The target is the plasmid stabilization system protein ParE from Actinomyces ruminicola.

Target sequence: MYQVVVLQSVRKTMSAINAQLINELNAPEAADRLTEAIIRTVDSLSTMPYRHPVYRPSRSLRHEYRYARARSHLVFYRIDQAEQVVTVTHIVHSSRDLDSHLD

Starting minibinder: DQLELLRRVAERQRPTLVDGRARFLKGYTPEIGERVYARAVAAVERELRARAGQPPLTAEDLAASLTGEFLLIFVRERQARQ

Here is the predicted structure of the unmutated complex.
């Protein structure tokens, strides 16, 4: 239904998270579980992408972002209804200051 | 020259990604790893061609993009088999 596009910056983030879990924390099974959860969440956005909440920032942002949770992380995305495209823009650990990581 | 940089990065990173980090993924085999890696390189190459006019990526950025794309393709294929 929607085409899901994953930004290059998001692919970098996925690589960094994977590397940290494997190399620094010696947790390869956790890396696999998190990677699978992220990708499952990303791919699920091809259908009913409006089902997830709109992020309500404490400051003005240039774009309206929606987010879905994948374990300890949030997957941020934008919807282009005219083109039928969902663009995944960020993956952020849910404990981080989200306003500083968007835009 | 970004395509040539990608070629060099892909050749350097292939053994460490395929033989190292990826082997911890459920369902990994060397045959799957090689096929998925080739697809990941092709996907990043297509993205580079589409980036005309954008700031160039560093070798580190390309390596991270390859790893991320590899993970994305690998997990998607694994899920499709279920």
């Amino acid at each position: 239904m929607y085409q899901v596009v994953v930004l290059q910056s998001v692919r970098k983030t996925m690589s960094a998270i994977n590397a940290q879990l494997i190399n620094e924390l010696n947790a390869p099974e956790a890396a696999d579980r998190l990677t699978e959860a992220i990708i499952r969440t990303v791919d699920s956005l091809s259908t009913m992408p409006y089902r997830h909440p709109v992020y309500r920032p404490s400051r003005s942002l240039r774009h309206e972002y929606r987010y879905a949770r994948a374990r300890s992380h949030l997957v941020f995305y934008r919807i282009d209804q005219a083109e039928q495209v969902v663009t995944v823009t960020h993956i952020v650990h849910s404990s981080r200051d989200l306003d500083s990581h968007l835009d | 020259d970004q395509l040539e940089l990608l070629r060099r990065v892909a050749e350097r990173q292939r053994p460490t990604l395929v033989d190292g980090r990826a082997r911890f993924l459920k369902g990994y085999t060397p045959e799957i790893g090689e096929r998925v890696y080739a697809r990941a390189v092709a996907a990043v190459e297509r993205e580079l061609r589409a980036r005309a006019g954008q700031p160039p990526l560093t070798a580190e950025d390309l390596a991270a993009s390859l790893t991320g794309e590899f993970l994305l393709i690998f997990v998607r294929e694994r899920q499709a088999r279920q």

All structures and changes in binding described here are computed predictions, and none has been checked by experiment.

## Mutant 1

Problem: What does K26H/D61H do to the starting binder, changing a loop and helix 3?

Solution: Predicted binding is greatly reduced, and no reliable pose emerges. Originally, binder Lys26 grazes target Asp32, while binder Asp61 forms a salt bridge with target Lys12. Histidine cannot replace that negative charge, a plausible cause. The starting binder remains the working design.

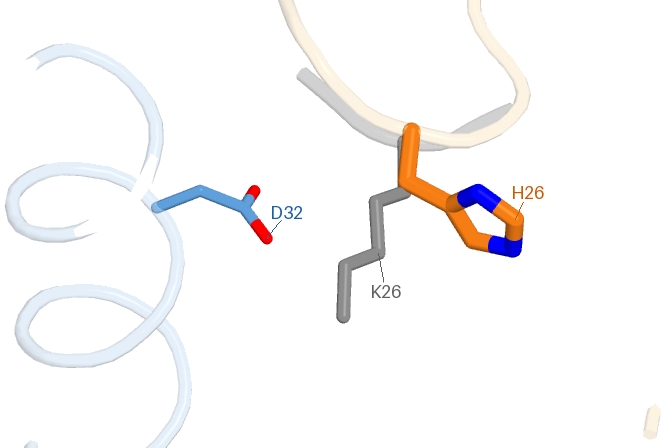
K26H near target Asp32, overlaid on the earlier pose, with the old side chain gray, the new one orange and target residues blue. Here and below, any dashes link polar atoms that lie close in one sampled model; a bond that most other predictions lack is treated as absent in the text.

## Mutant 2

Problem: How does G33A, in binder helix 2, affect the complex?

Solution: It is predicted to boost binding greatly and is carried forward. Neither residue makes steady contact with the target, although binder Arg21 gains a hydrogen bond to target Asn18. Alanine suits helices better than glycine, so it may help by steadying the binder's fold.

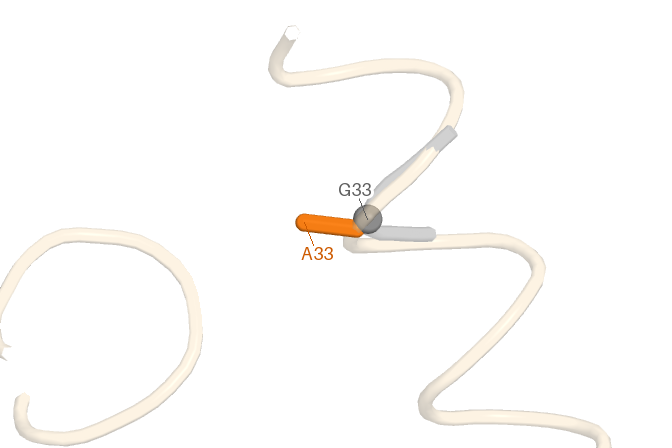
G33A, with no target residue near enough to draw.

## Mutant 3

Problem: What follows from F24L/L72Y, in helices 1 and 3?

Solution: The calculation strongly disfavors the pair. Binder Leu24 still packs against target Ile22 and Pro28. Binder Leu72 reaches target Arg11, Met14 and Ile39, whereas tyrosine keeps only Ile39, and binder Arg78 loses its salt bridge to target Glu36. The polar ring may fit this largely hydrophobic patch poorly.

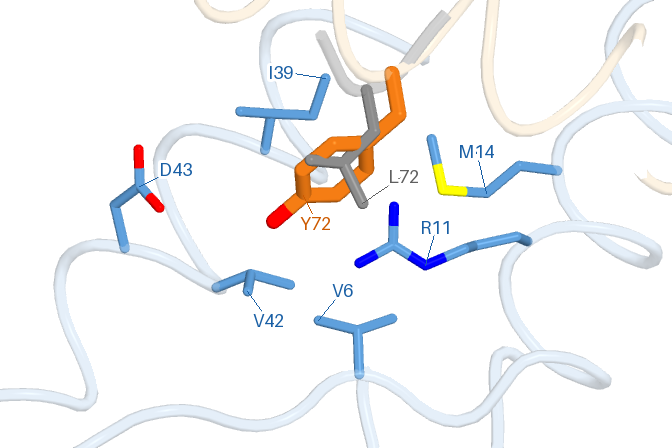
L72Y among target Arg11, Met14, Ile39 and neighboring residues.

## Mutant 4

Problem: How does L57H/E69Y fare, in a loop and helix 3?

Solution: Predicted binding is sharply reduced. Binder residue 57 only brushes target Gln8, before and after. Binder Glu69 forms a salt bridge with target Arg11, which tyrosine exchanges for a hydrogen bond. The lost charge pairing may matter, as may a polar residue at 57.

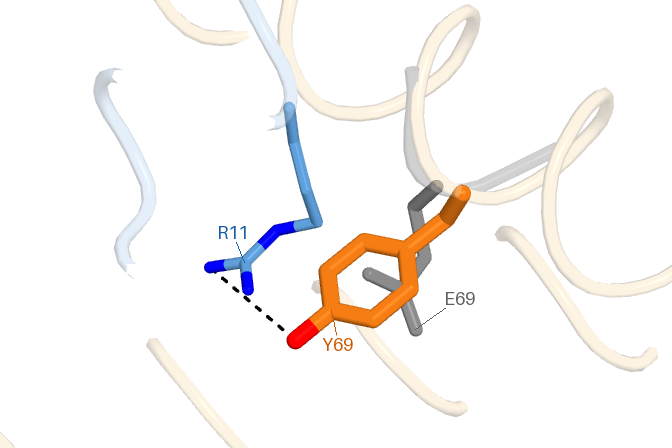
E69Y beside target Arg11.

## Mutant 5

Problem: What is the effect of K26R/T67L, in a loop and helix 3?

Solution: It is predicted to diminish binding substantially. Binder Arg26 forms salt bridges with target Asp32 and Glu36 but lacks Lys26's backbone hydrogen bond to Asp32. Binder Leu67 rests on target Ser15, as threonine does. Binder Arg21 loses its contacts with target Asn18, Ala19 and Ile22, which may outweigh the new bridges.

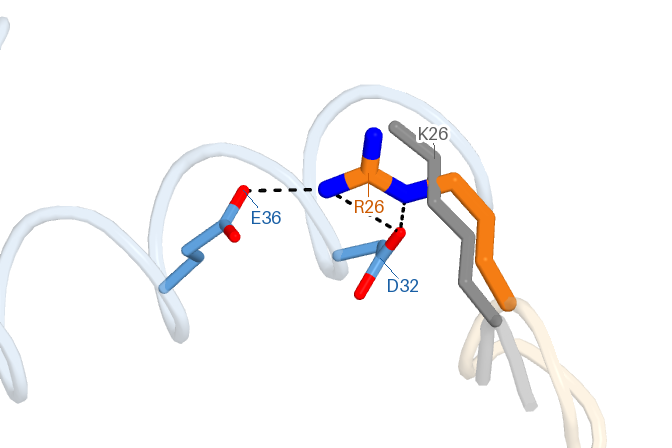
K26R with target Asp32 and Glu36.

## Mutant 6

Problem: What happens with Y37F/G68W, in helices 2 and 3?

Solution: Predicted binding is improved, and both substitutions join the working design. Binder residue 37 has no steady target contact either way. Binder Gly68 hardly reaches the target, while tryptophan packs against target Val6, Arg11 and Met14. Covering this hydrophobic surface probably helps, even though binder Glu69 loses its bridge to Arg11, but Phe37 may also contribute through the fold.

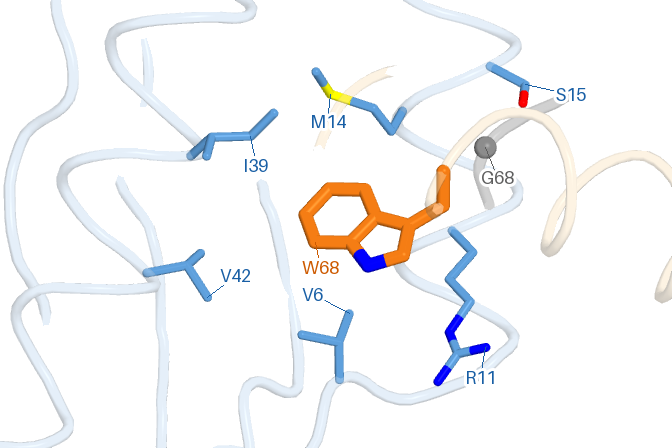
G68W among target Val6, Arg11, Met14 and nearby residues.

## Mutant 7

Problem: How does the binder respond to R21Q/E47Y, in helices 1 and 2?

Solution: Predicted binding is essentially unchanged, so the working design stays. Binder Gln21 lacks arginine's hydrogen bonds to target Asn18 and Thr35. Binder Tyr47 trades glutamate's salt bridge with target Arg11 for packing against it and a hydrogen bond to target Gln8. Binder Glu69 regains its bridge to Arg11, so gains and losses may cancel.

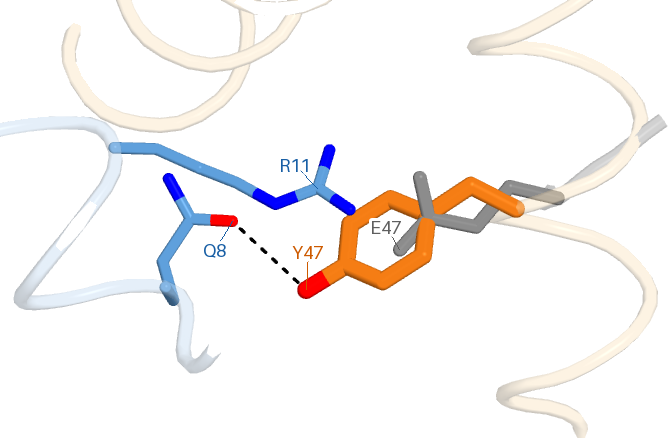
E47Y with target Gln8 and Arg11.

## Mutant 8

Problem: What does L57M/R78I do, in a loop and helix 3?

Solution: The mutant is disfavored by the calculation. Methionine at binder position 57 skims target Gln8, much as leucine does. Binder Arg78 bridges target Asp32 and Glu36, whereas isoleucine makes no lasting contact. Removing a positive charge from this acidic patch is the likelier cost.

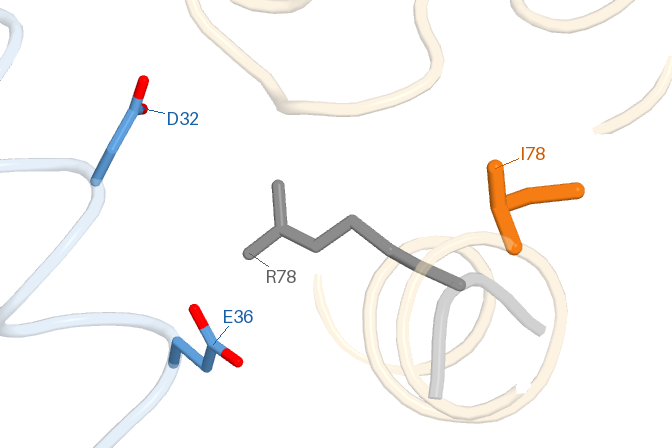
R78I near target Asp32 and Glu36.

## Mutant 9

Problem: How does R21Y/E60L fare, in helices 1 and 3?

Solution: The calculation favors it, and both substitutions are kept. Binder Tyr21 loses arginine's hydrogen bond to target Thr35, but retains the bond to target Asn18 and packs on both Asn18 and target Ile22. Binder Leu60, like glutamate, lies against target Lys12 and may suit its hydrocarbon stem. Either substitution could supply the gain.

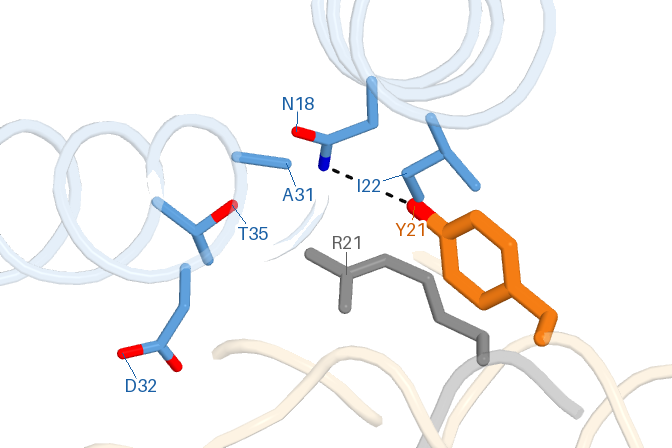
R21Y with target Asn18, Ile22, Thr35 and nearby residues.

## Mutant 10

Problem: What comes of E47Q/L57F, in helix 2 and a loop?

Solution: Predicted binding is reduced. At binder position 47, the salt bridge to target Arg11 becomes a neutral hydrogen bond, usually a weaker attraction. Binder Phe57 keeps leucine's contact with target Gln8, and binder Tyr21 loses its bond to target Asn18. The cost cannot be assigned to one substitution.

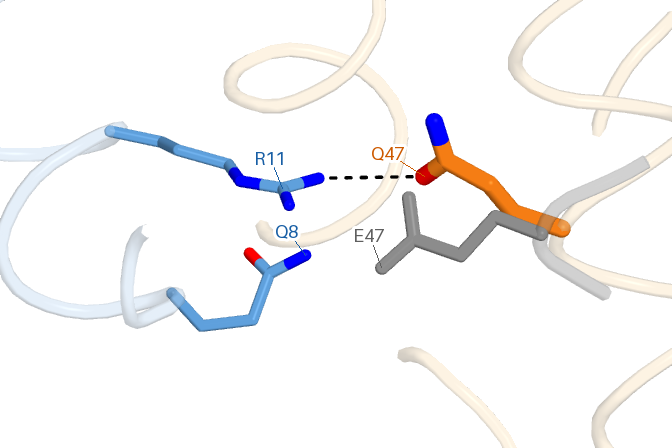
E47Q with target Gln8 and Arg11.

## Mutant 11

Problem: What is expected of L25I/E47K, in a loop and helix 2?

Solution: A large reduction in binding is predicted. Binder Lys47 puts a positive charge beside target Arg11, probably replacing attraction with repulsion. Binder Ile25 packs on target Asp32, which leucine only grazes, while neighboring Phe24 loses contact with target Ile22 and Ala31.

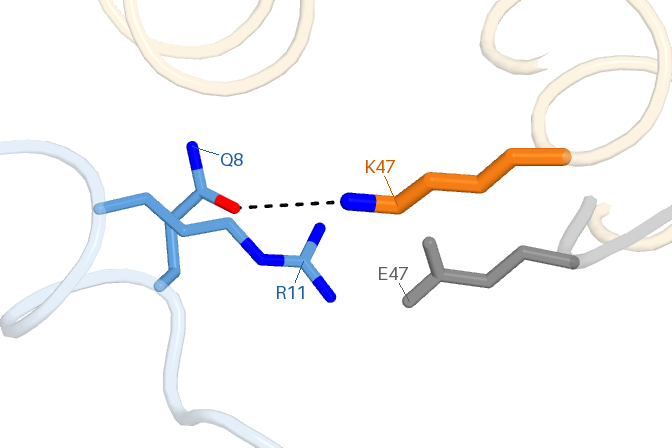
E47K near target Gln8 and Arg11.

## Mutant 12

Problem: What does the loop substitution L25Q do by itself?

Solution: It is predicted to diminish binding. Like isoleucine, binder Gln25 makes more contact with target Asp32, and again binder Phe24 loses target Ile22 and Ala31. Binder Tyr21 also loses its bond to target Asn18. Leucine may be better at positioning these two aromatic residues.

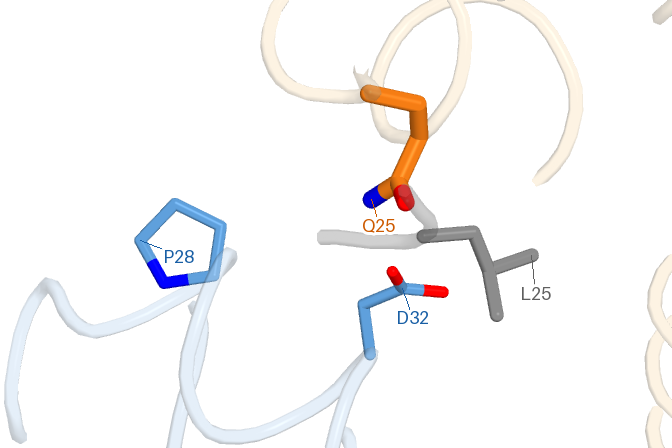
L25Q near target Pro28 and Asp32, with the old binder overlaid on the new pose.

## Mutant 13

Problem: How does S65D, in helix 3, affect the complex?

Solution: Predicted binding is greatly reduced. Binder Ser65 hydrogen-bonds to target Gln8 and Arg11. Aspartate keeps the first bond and forms a salt bridge with Arg11, while binder Leu57 loses contact with Gln8. These contacts do not explain so large a drop, though stripping water from a charged group may be costly here.

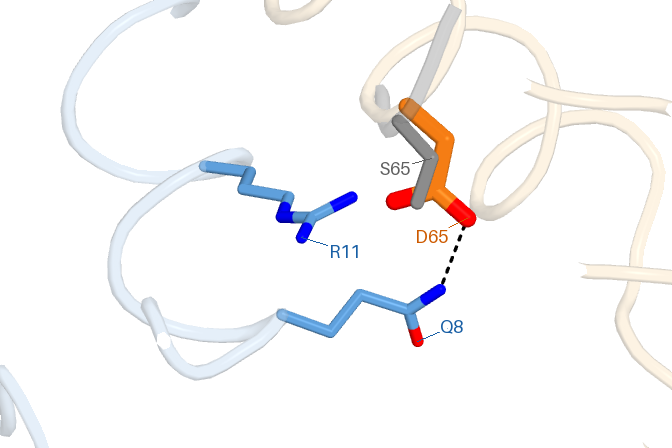
S65D with target Gln8 and Arg11.

## Mutant 14

Problem: What follows from W68F/L71M, both in helix 3?

Solution: The pair is strongly disfavored by the calculation. Binder Phe68 still meets target Val6, Arg11 and Met14, and binder Met71 still meets target Thr35. Binder Phe24, however, loses target Ala31 and Asp32. The smaller ring may cover less surface, or flexible methionine may pack less snugly than leucine.

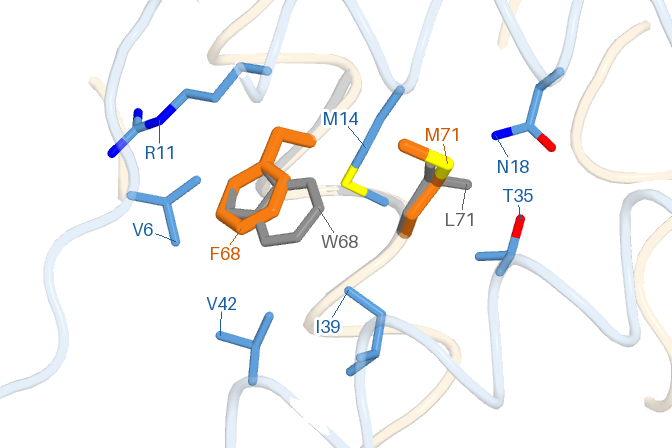
W68F/L71M with target Val6, Arg11, Met14, Thr35 and surrounding residues.

## Mutant 15

Problem: What happens with E47P/L71M, in helices 2 and 3?

Solution: Predicted binding falls steeply. Binder Pro47 loses the salt bridge to target Arg11 and may distort its helix. Binder Met71 keeps its contact with target Thr35, but binder Phe24 again loses target Ala31 and Asp32. That recurring loss points toward Met71, although this substitution is never tested alone.

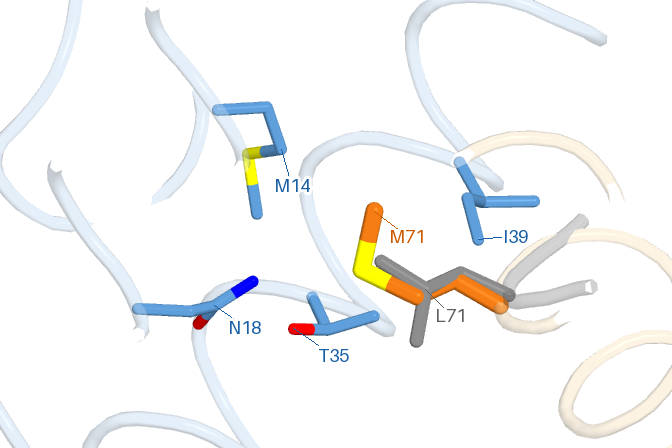
L71M among target Met14, Asn18, Thr35 and Ile39.

## Mutant 16

Problem: How does D61F/L72H fare, with both substitutions in helix 3?

Solution: It is predicted to diminish binding severely, leaving no trustworthy pose. In the working design, binder Asp61 packs on target Gln8 and bridges target Lys12, while binder Leu72 packs on target Ile39. The mutant removes the acid and puts a polar ring in leucine's place. Both positions also changed in earlier disfavored mutants, so either could be responsible.

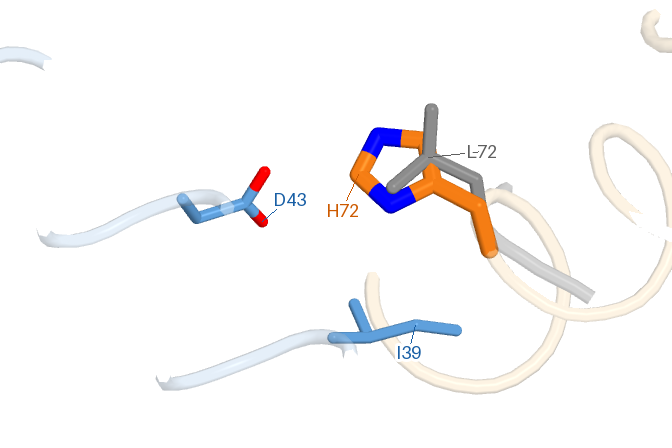
L72H near target Ile39 and Asp43, overlaid on the earlier pose.

## Mutant 17

Problem: What is the effect of L57T, in the loop before helix 3?

Solution: Predicted binding is reduced. The shorter threonine loses leucine's contact with target Gln8, and binder Tyr21 loses its contacts with target Asn18 and Ile22. Mutants with histidine, methionine or phenylalanine here are also disfavored, so leucine's particular shape may help seat the binder.

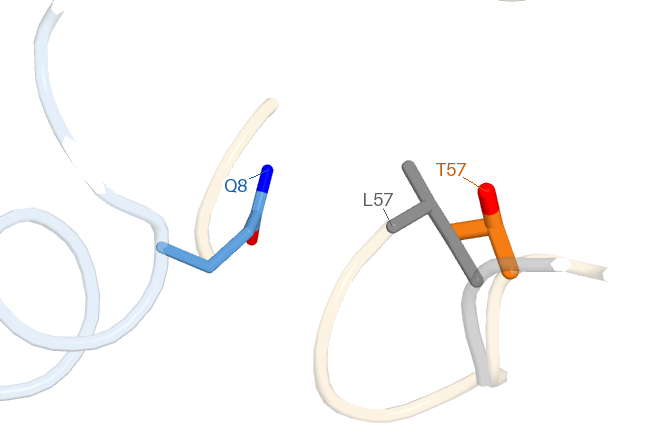
L57T near target Gln8.

## Mutant 18

Problem: What does F24M/E47D do, in helices 1 and 2?

Solution: The calculation disfavors this mutant. Binder Met24 gives up target Pro28 but reaches target Asn18 and Thr35, while binder Tyr21 loses its bond to Asn18. Binder Asp47 keeps the negative charge yet scarcely reaches target Arg11, suggesting that an acid needs glutamate's length to form this bridge.

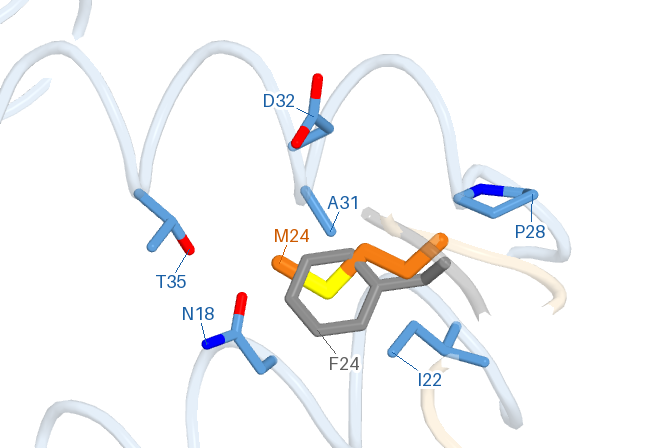
F24M among target Asn18, Ile22, Pro28, Ala31, Asp32 and Thr35.

## Mutant 19

Problem: How does Q79W, near the end of helix 3, affect the complex?

Solution: It is predicted to diminish binding. Binder Gln79 both packs against and hydrogen-bonds to target Arg40, whereas tryptophan only packs. Binder Tyr21 also loses its bond to target Asn18, and binder Leu57 its contact with target Gln8. The extra bulk apparently does not repay these losses.

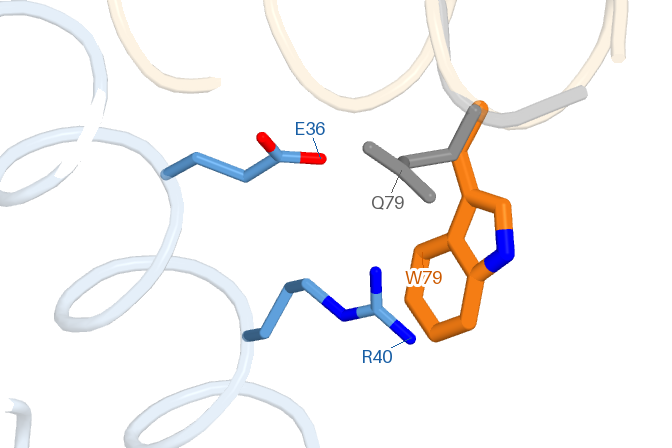
Q79W near target Glu36 and Arg40.

## The resulting design

The best design overall is mutant 9, which carries R21Y/G33A/Y37F/E60L/G68W. Its predicted binding is greatly improved over the start, and its interface is modelled with confidence.

Final sequence: DQLELLRRVAERQRPTLVDGYARFLKGYTPEIAERVFARAVAAVERELRARAGQPPLTALDLAASLTWEFLLIFVRERQARQ

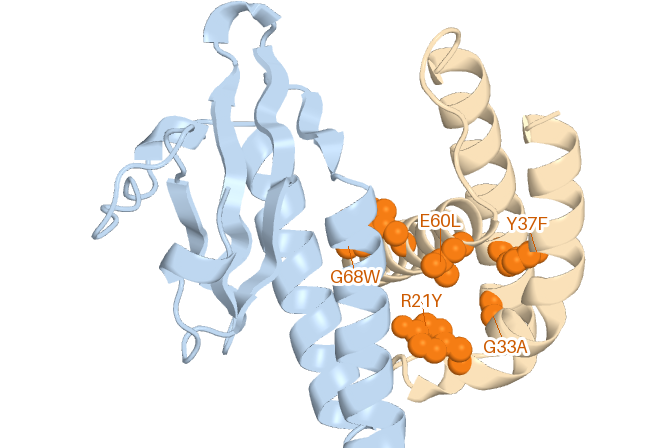
The whole final complex, with the target pale blue, the binder pale orange and side chains that differ from the start shown as orange spheres.

## What the target wants

The predictions favor a hydrophobic center on binder helix 3. Large, aromatic Trp68 covers target Val6, Arg11 and Met14, while Leu71 meets target Thr35, and Leu72 and Val75 meet target Ile39. On binder helix 1, aromatic Tyr21 and Phe24 cover the region around target Asn18, Ile22 and Pro28. Leucines at binder positions 25 and 57 may support this arrangement, and Ala33 is favored without any steady target contact.

Around this center, the favored design matches the target's charges. Binder Glu47 and Asp61 pair with target Arg11 and Lys12, with binder Leu60 also packing on Lys12. Binder Arg76 pairs with target Asp43, and binder Arg78 with target Asp32 and Glu36. Neutral polar groups supply hydrogen bonds, from binder Ser65 to target Gln8 and Arg11 and from binder Gln79 to target Arg40.

The calculation most clearly disfavors binder Gln25, Thr57, Asp65 and Trp79, each tested alone. Paired substitutions also argue against a positive charge or proline at 47, loss of charge at 61 or 78, methionine at 71 and polar rings at 72. An added salt bridge does not by itself ensure better predicted binding, so each substitution is best judged along with the contacts it disturbs elsewhere.